# A nanobody meets immunity protein 51

The target is immunity protein 51 of a polymorphic toxin system from Actinomycetes: MTIHLHDFDGEHSLTLDAGGLAADAAVVAAGHEPNGYFWEGLVRFAWPDIAEQVDFDSEAGMFCAIGSSSDLARLRMAVEAVITSPEAVRDIIARAEASGFEFDD

The starting binder is a nanobody: EVQLVESGGGLVQPGGSLRLSCAASGFKFSRRIMSWVRQAPGKGLEWIGRINSHGRQKYNPSLKSLVTISRDNSKNTLYLQMNSLRAEDTATYYCARGHELFFESSGIWGQGTTVTVSS

Computed backbone of the complex, before any changes:
Amino acid sequence: MTIHLHDFDGEHSLTLDAGGLAADAAVVAAGHEPNGYFWEGLVRFAWPDIAEQVDFDSEAGMFCAIGSSSDLARLRMAVEAVITSPEAVRDIIARAEASGFEFDD
Amino acid sequence: EVQLVESGGGLVQPGGSLRLSCAASGFKFSRRIMSWVRQAPGKGLEWIGRINSHGRQKYNPSLKSLVTISRDNSKNTLYLQMNSLRAEDTATYYCARGHELFFESSGIWGQGTTVTVSS
Repeated sequence: MTIHLHDFDGEHSLTLDAGGLAADAAVVAAGHEPNGYFWEGLVRFAWPDIAEQVDFDSEAGMFCAIGSSSDLARLRMAVEAVITSPEAVRDIIARAEASGFEFDD
Repeated sequence: EVQLVESGGGLVQPGGSLRLSCAASGFKFSRRIMSWVRQAPGKGLEWIGRINSHGRQKYNPSLKSLVTISRDNSKNTLYLQMNSLRAEDTATYYCARGHELFFESSGIWGQGTTVTVSS
């Protein structure tokens, strides 16, 4: 499993190890690093309603979000859609850069 | 370079109040969970609480009534307000980046500011 869900004493987290993803080449081609900070930024831009409901705790090697199980289930669907689709990632990056959004990669 | 610098520590009488500050630089402060932890002399680390990027706090239940965490994203500054201080609150206080479950593995901490509660 590329995306992991964890339960830590009633706190839920979703993690994604950076690197080796199908969409990575599209991220690199756009001039970004496909690290945990990048995927966090992408979610903040593309799904702001989900991003407002979770607490991000990402690092370079790992995307990390903490929240309710229901919010993380929605987040998982969004993350799976982008890490498996270079075309979706290219479209999102183009829109983010056109709007002046700063990725923290 | 990522830096966290705590300030505002000092000597305070029992029952007193103190506000600590943490100046952050080298990262997008507004996007990060920030935590306060403390270490009393000869003791282990004790998590005080955290504040997320939207300003929502969570506290150690044993300290919840005594502390308030806030942030000012325009100044890249984290705050800890402490009230009704007791001798057992004597400790070095650190700000740290990240959730309390992961802060030791992330390794991003300030140098600390010392609070001494004594008459």

The target's site centres on an acidic loop carrying Asp55, Asp57 and Glu59. Helices contribute Tyr37, Glu40 and Arg44, while strands supply Phe8, Glu11 and Ile66. The nanobody approaches with its three binding loops, CDR1 to CDR3. Numbering is sequential along each chain.

Nothing here is measured; every structure and outcome is a computed prediction. Each round changes the best design so far, called the template, and is compared with it. Only improvements carry forward.

## CDR1 and CDR2 beside the target's helices

Round 1. Is R31L a good or bad idea for binding?

Prediction: A good idea; affinity rises. In CDR1, Arg31 hydrogen-bonds to the target but sits close to its positive Arg44. Leucine only brushes this surface, so relief from repulsion may outweigh the lost bonds.

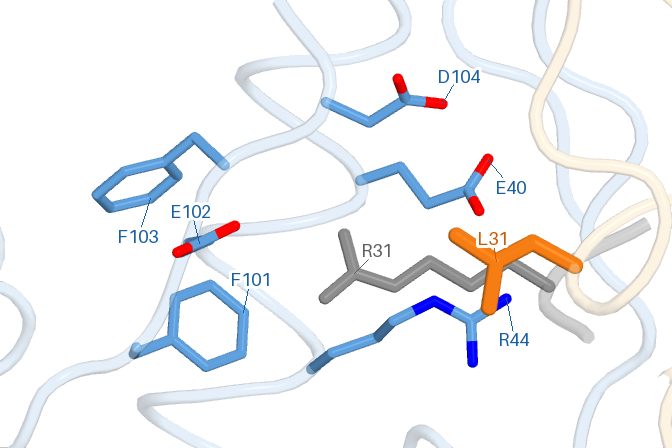
R31L near target Glu40, Arg44 and Asp104, with the old side chain gray, the new one orange and target residues blue. Only one of the repeated predictions is pictured each time, with dashes for its possible hydrogen bonds; the text follows the consensus of the predictions, so the two can differ.

Round 2. Do H54K and E104H strengthen or weaken the complex?

Prediction: They strengthen it, and both stay. In CDR2, His54 hardly reaches target Glu52, whereas lysine rests against it and forms a salt bridge with Asp55. CDR3 position 104 makes no steady contact either way, though shedding negative charge could also help.

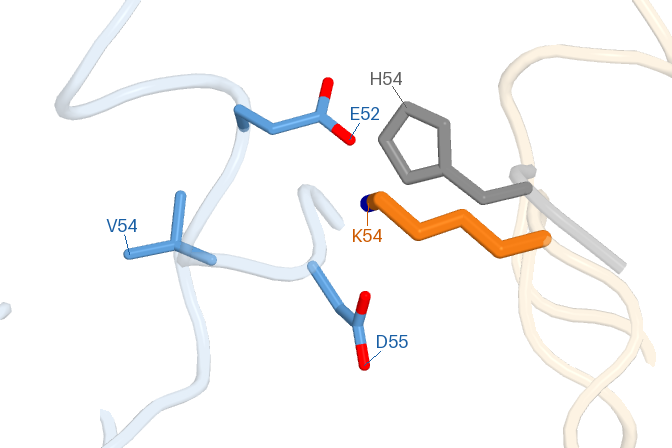
H54K with target Glu52, Val54 and Asp55.

## CDR3 and the contact with target Asp55

Round 3. What happens to binding when the binder carries H99G?

Prediction: It probably deteriorates. Glycine keeps this CDR3 position's backbone hydrogen bond to target Asp57, but loses histidine's bond to Glu11 and its contact with Ile66.

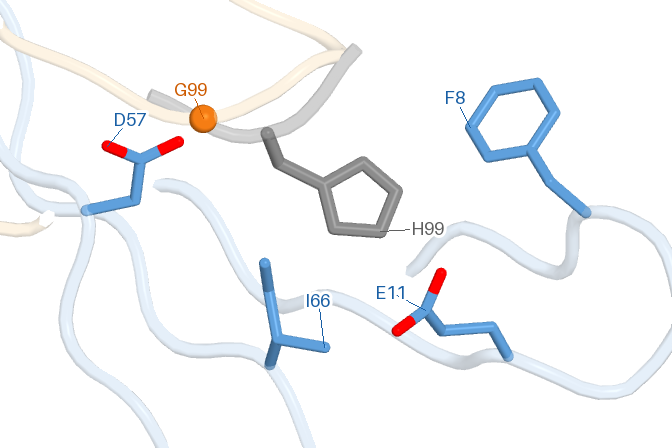
H99G with target Glu11, Asp57 and Ile66.

Round 4. Which direction does binding move with N52D and S105G?

Prediction: Sharply downward. CDR2's Asn52 hydrogen-bonds to target Asp55, and aspartate replaces that bond with adjacent negative charges. This is the likelier culprit, since binder position 105 only grazes target Glu59 before and after.

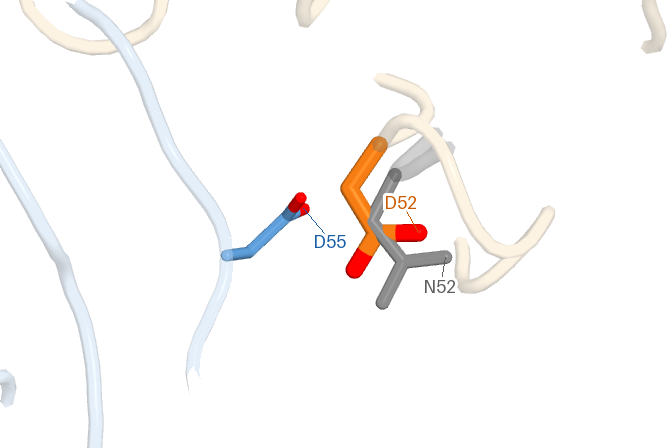
N52D beside target Asp55.

Round 5. Do K28T, H99G and L101R favour or disfavour binding?

Prediction: They strongly disfavour it. CDR1's Thr28 loosens contact with target Asp104, glycine again gives up target Glu11 and Ile66, and CDR3's position 101 moves from target Phe8 to His6. The whole pose shifts, making blame hard to assign.

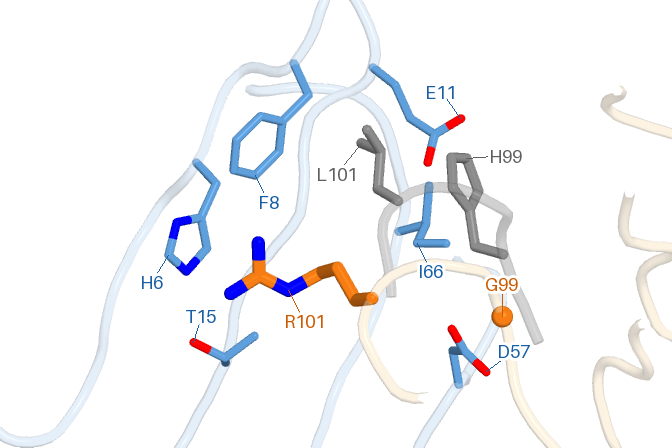
H99G and L101R with target His6, Phe8, Glu11 and Ile66.

Round 6. Are N52S, F102P and F103P a help, a hindrance or neither?

Prediction: A help, and all three join the template. The smaller serine preserves the hydrogen bond to target Asp55. In CDR3, position 102 leaves target Cys64, while the previously unengaged 103 settles against Phe8. Prolines may stiffen the loop usefully, but no change is isolated here.

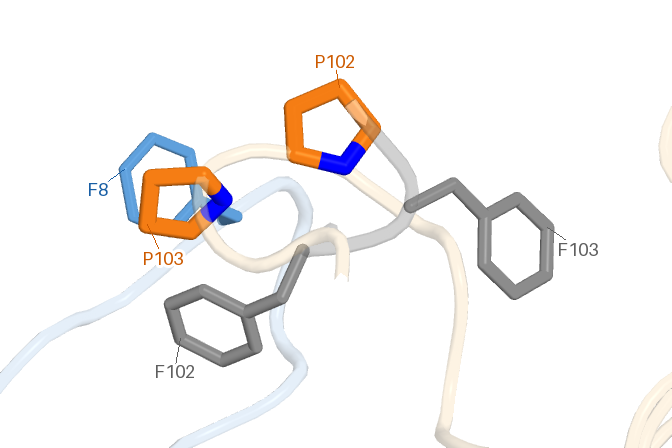
F102P and F103P near target Phe8, with the old binder laid onto the new pose.

## Around target Tyr37, Glu11 and Arg44

Round 7. R97H: good idea or bad?

Prediction: Bad; binding drops. Arg97, at the base of CDR3, hydrogen-bonds to target Tyr37. Histidine scarcely touches it, probably because it is too short.

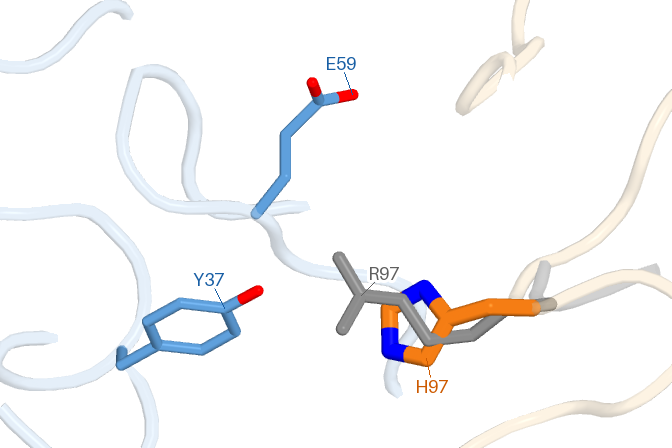
R97H with target Tyr37 and Glu59.

Round 8. Do R50F, S52T and P103Y strengthen or weaken the complex?

Prediction: They weaken it. Threonine keeps the bond to target Asp55, and tyrosine adds one to Ser13. However, CDR2's position 50 trades its salt bridge with target Glu11 for contact with Ile66. That may be the cost, even though binder Arg56 picks up Glu11.

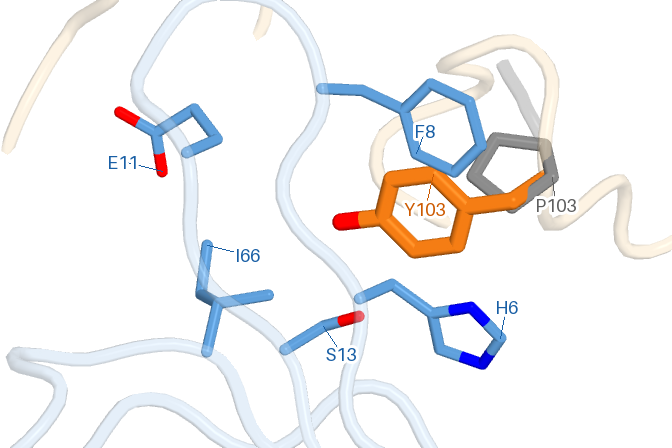
P103Y with target His6, Phe8 and Ser13.

Round 9. What happens to binding with S53D?

Prediction: It probably improves, so Asp53 stays. CDR2's Ser53 only skims target Arg44, while aspartate forms a salt bridge with it. Having a positive partner apparently compensates for sitting near target Asp55.

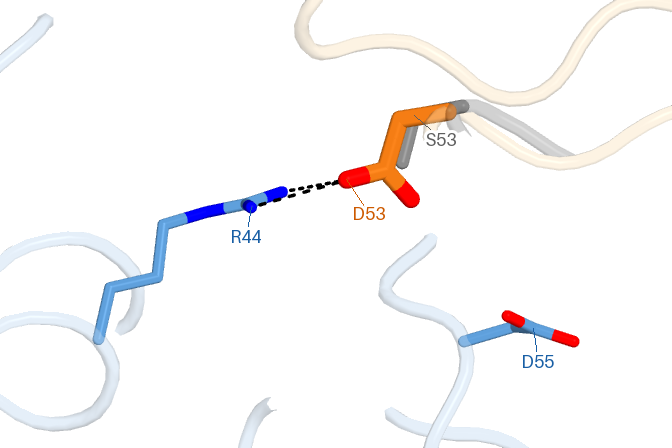
S53D with target Arg44 and Asp55.

Round 10. Which way does binding move with R97K and L101Y?

Prediction: Nowhere much, and the template stands. Lysine preserves the hydrogen bond to target Tyr37. Tyrosine replaces a barely engaged leucine and bonds to target Asp9, without evident net benefit.

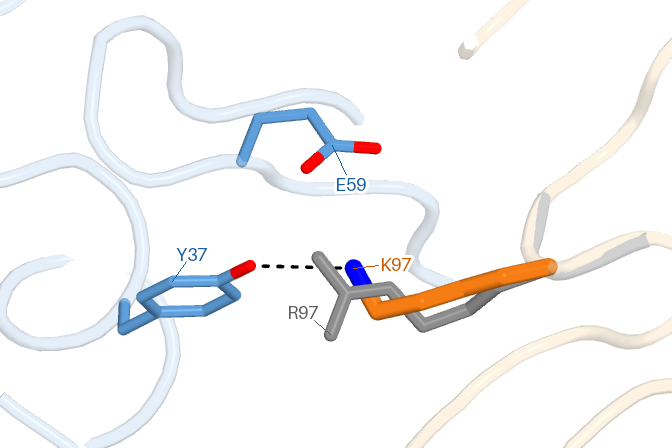
R97K with target Tyr37 and Glu59.

Round 11. Does R32L favour or disfavour binding?

Prediction: It strongly disfavours it. CDR1's Arg32 lies against target Tyr37, pairs with Glu40 and bonds to the backbone of Ser58. Leucine loses these interactions, which seem worth far more than escaping repulsion from target Arg44.

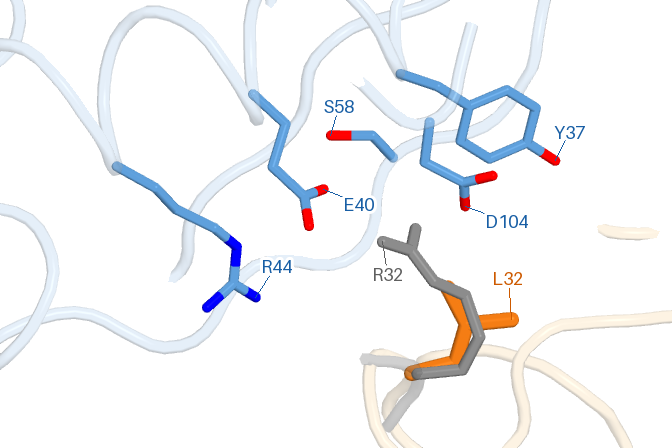
R32L with target Tyr37, Glu40, Arg44 and Ser58.

## Along the target's acidic loop

Round 12. What is the verdict on S52N: help, hindrance or neither?

Prediction: A large hindrance. Asparagine bonds to target Asp55 just as serine does, but binder Arg56 loses its bonds to the backbone of target Glu52 and Val54. In this template, the extra bulk may unsettle CDR2.

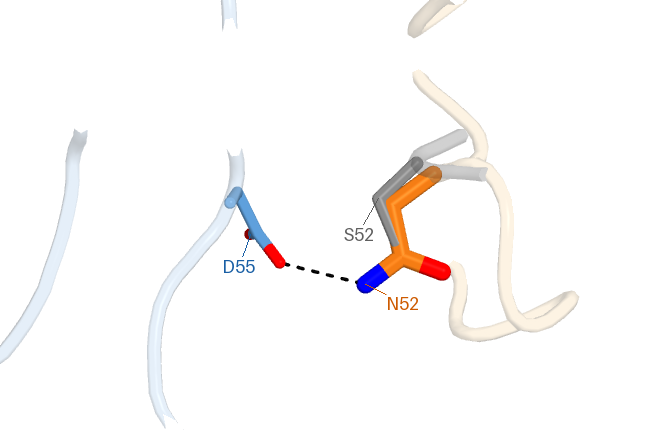
S52N beside target Asp55.

Round 13. Is H104D a good or bad idea?

Prediction: Neither, really; binding holds about steady and histidine stays. Binder His104 makes only glancing contacts and aspartate makes no steady ones, so there seems little to lose.

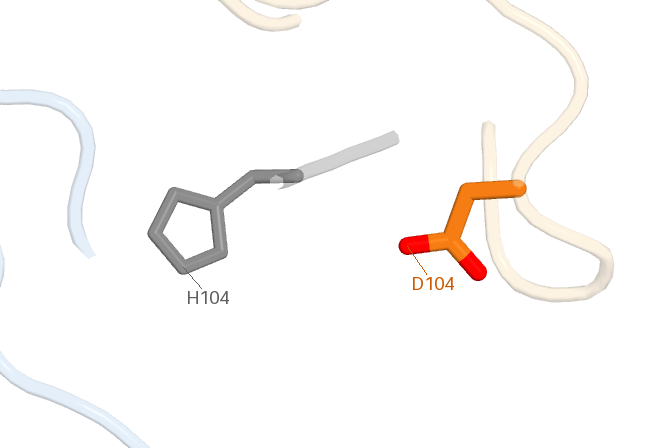
H104D, with the old binder laid onto the new pose and no target residue close enough to draw.

Round 14. Does I33M strengthen or weaken the complex?

Prediction: It strengthens it, and Met33 is kept. CDR1's Ile33 leans on target Asp57, while methionine also reaches Asp55 and Ile66. Its longer, flexible side chain plausibly fills the space better.

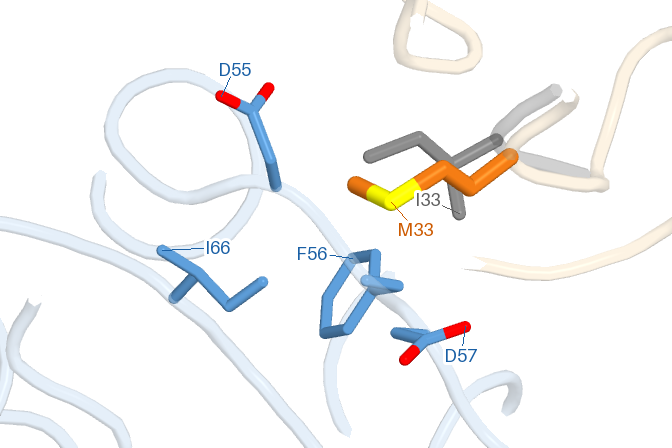
I33M with target Asp55, Asp57 and Ile66.

Round 15. What happens when the binder carries S52R and H99A?

Prediction: Binding probably deteriorates badly. The complex cannot be modelled reliably, so there are no new contacts to interpret. Arginine may crowd serine's place beside target Asp55, and alanine cannot reproduce histidine's side-chain bond to Glu11.

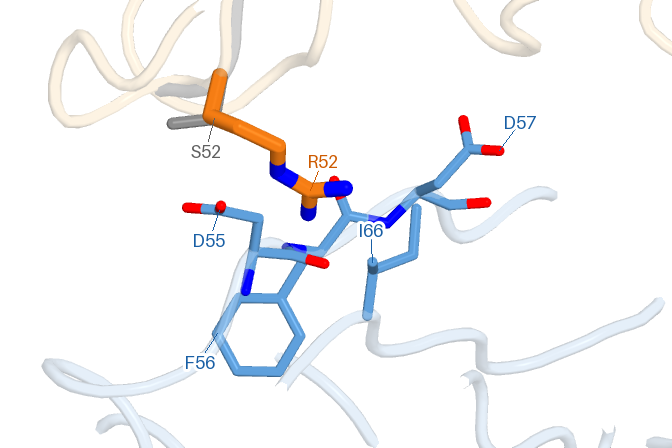
S52R near target Asp55 and Asp57, with the variant laid onto the earlier design's pose.

Round 16. Which direction does binding move with H99G and H104R?

Prediction: Upward, and both are adopted. Where His104 hardly meets the target, arginine forms salt bridges with target Asp57 and Glu59. Glycine again surrenders Glu11 and Ile66, while the CDR3 prolines gain contacts on the target's strands. Since H99G alone hurt earlier, arginine is the likelier driver, though glycine may help the loop adjust.

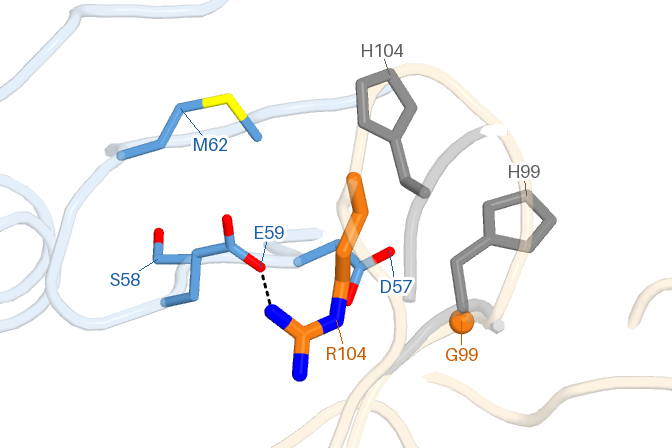
H104R and H99G near target Asp57 and Glu59, with the old binder laid onto the new pose.

Round 17. Do R32K, G99Y and P102L favour or disfavour binding?

Prediction: They disfavour it. Lysine retains arginine's salt bridge to target Asp104 but loses Glu40 and Tyr37. Tyrosine gains target Glu11 and Ile66, and leucine keeps Phe8, yet binder Pro103 loses strand contacts. Either set of losses could matter.

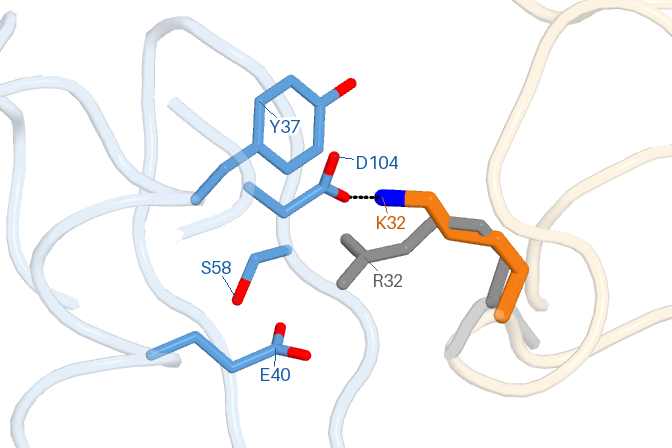
R32K with target Tyr37, Glu40 and Asp104.

Round 18. Are R56K and G99R a help, a hindrance or neither?

Prediction: A hindrance. Binder Arg99 adds salt bridges to target Glu11 and Asp57. Lys56 still pairs with target Asp55 but lacks arginine's bonds to the target backbone, and binder Pro103 leaves target Ser13 and Thr15. These losses apparently outweigh the new charge pairs.

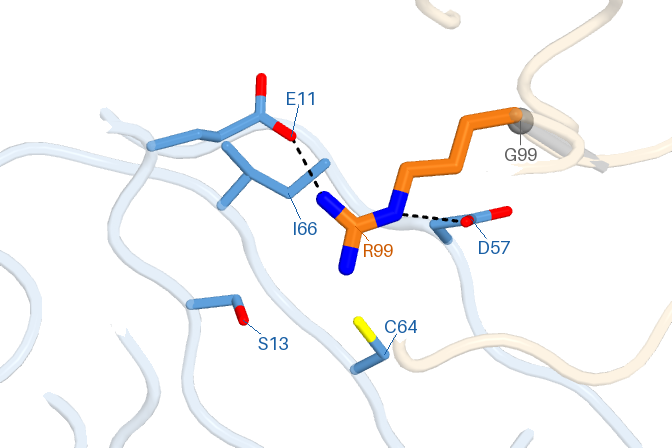
G99R with target Glu11, Asp57 and Ile66.

## The whole interface

The best design comes from round 16 and is predicted to bind far better than the start, in a confidently modelled pose. It carries R31L, I33M, N52S, S53D, H54K, H99G, F102P, F103P and E104R.

Its sequence is: EVQLVESGGGLVQPGGSLRLSCAASGFKFSLRMMSWVRQAPGKGLEWIGRISDKGRQKYNPSLKSLVTISRDNSKNTLYLQMNSLRAEDTATYYCARGGELPPRSSGIWGQGTTVTVSS

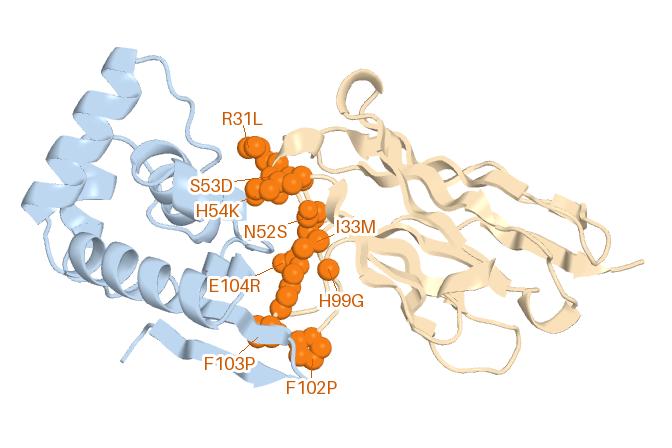
The final complex, with the target pale blue, the binder pale orange and side chains that differ from the start as orange spheres.

The predictions favour positive side chains placed precisely against the target's acids: binder Arg32 at Glu40, Arg50 at Glu11, Arg56 at Asp55, and Arg104 at Asp57 and Glu59. Near target Arg44, they instead prefer neutral Leu31 and acidic Asp53 on the binder.

Elsewhere on the binder, they favour a small serine at 52, flexible methionine at 33, and a long hydrogen-bond donor at 97 to reach target Tyr37. Prolines at 102 and 103 cover the target's strands, though their evidence comes from combined changes. Glycine at 99 succeeds only alongside Arg104.

The predictions argue against bulk or negative charge at binder position 52, against replacing Arg32, and against changes that cost Arg56 its hold on the target backbone, even when the charge is preserved.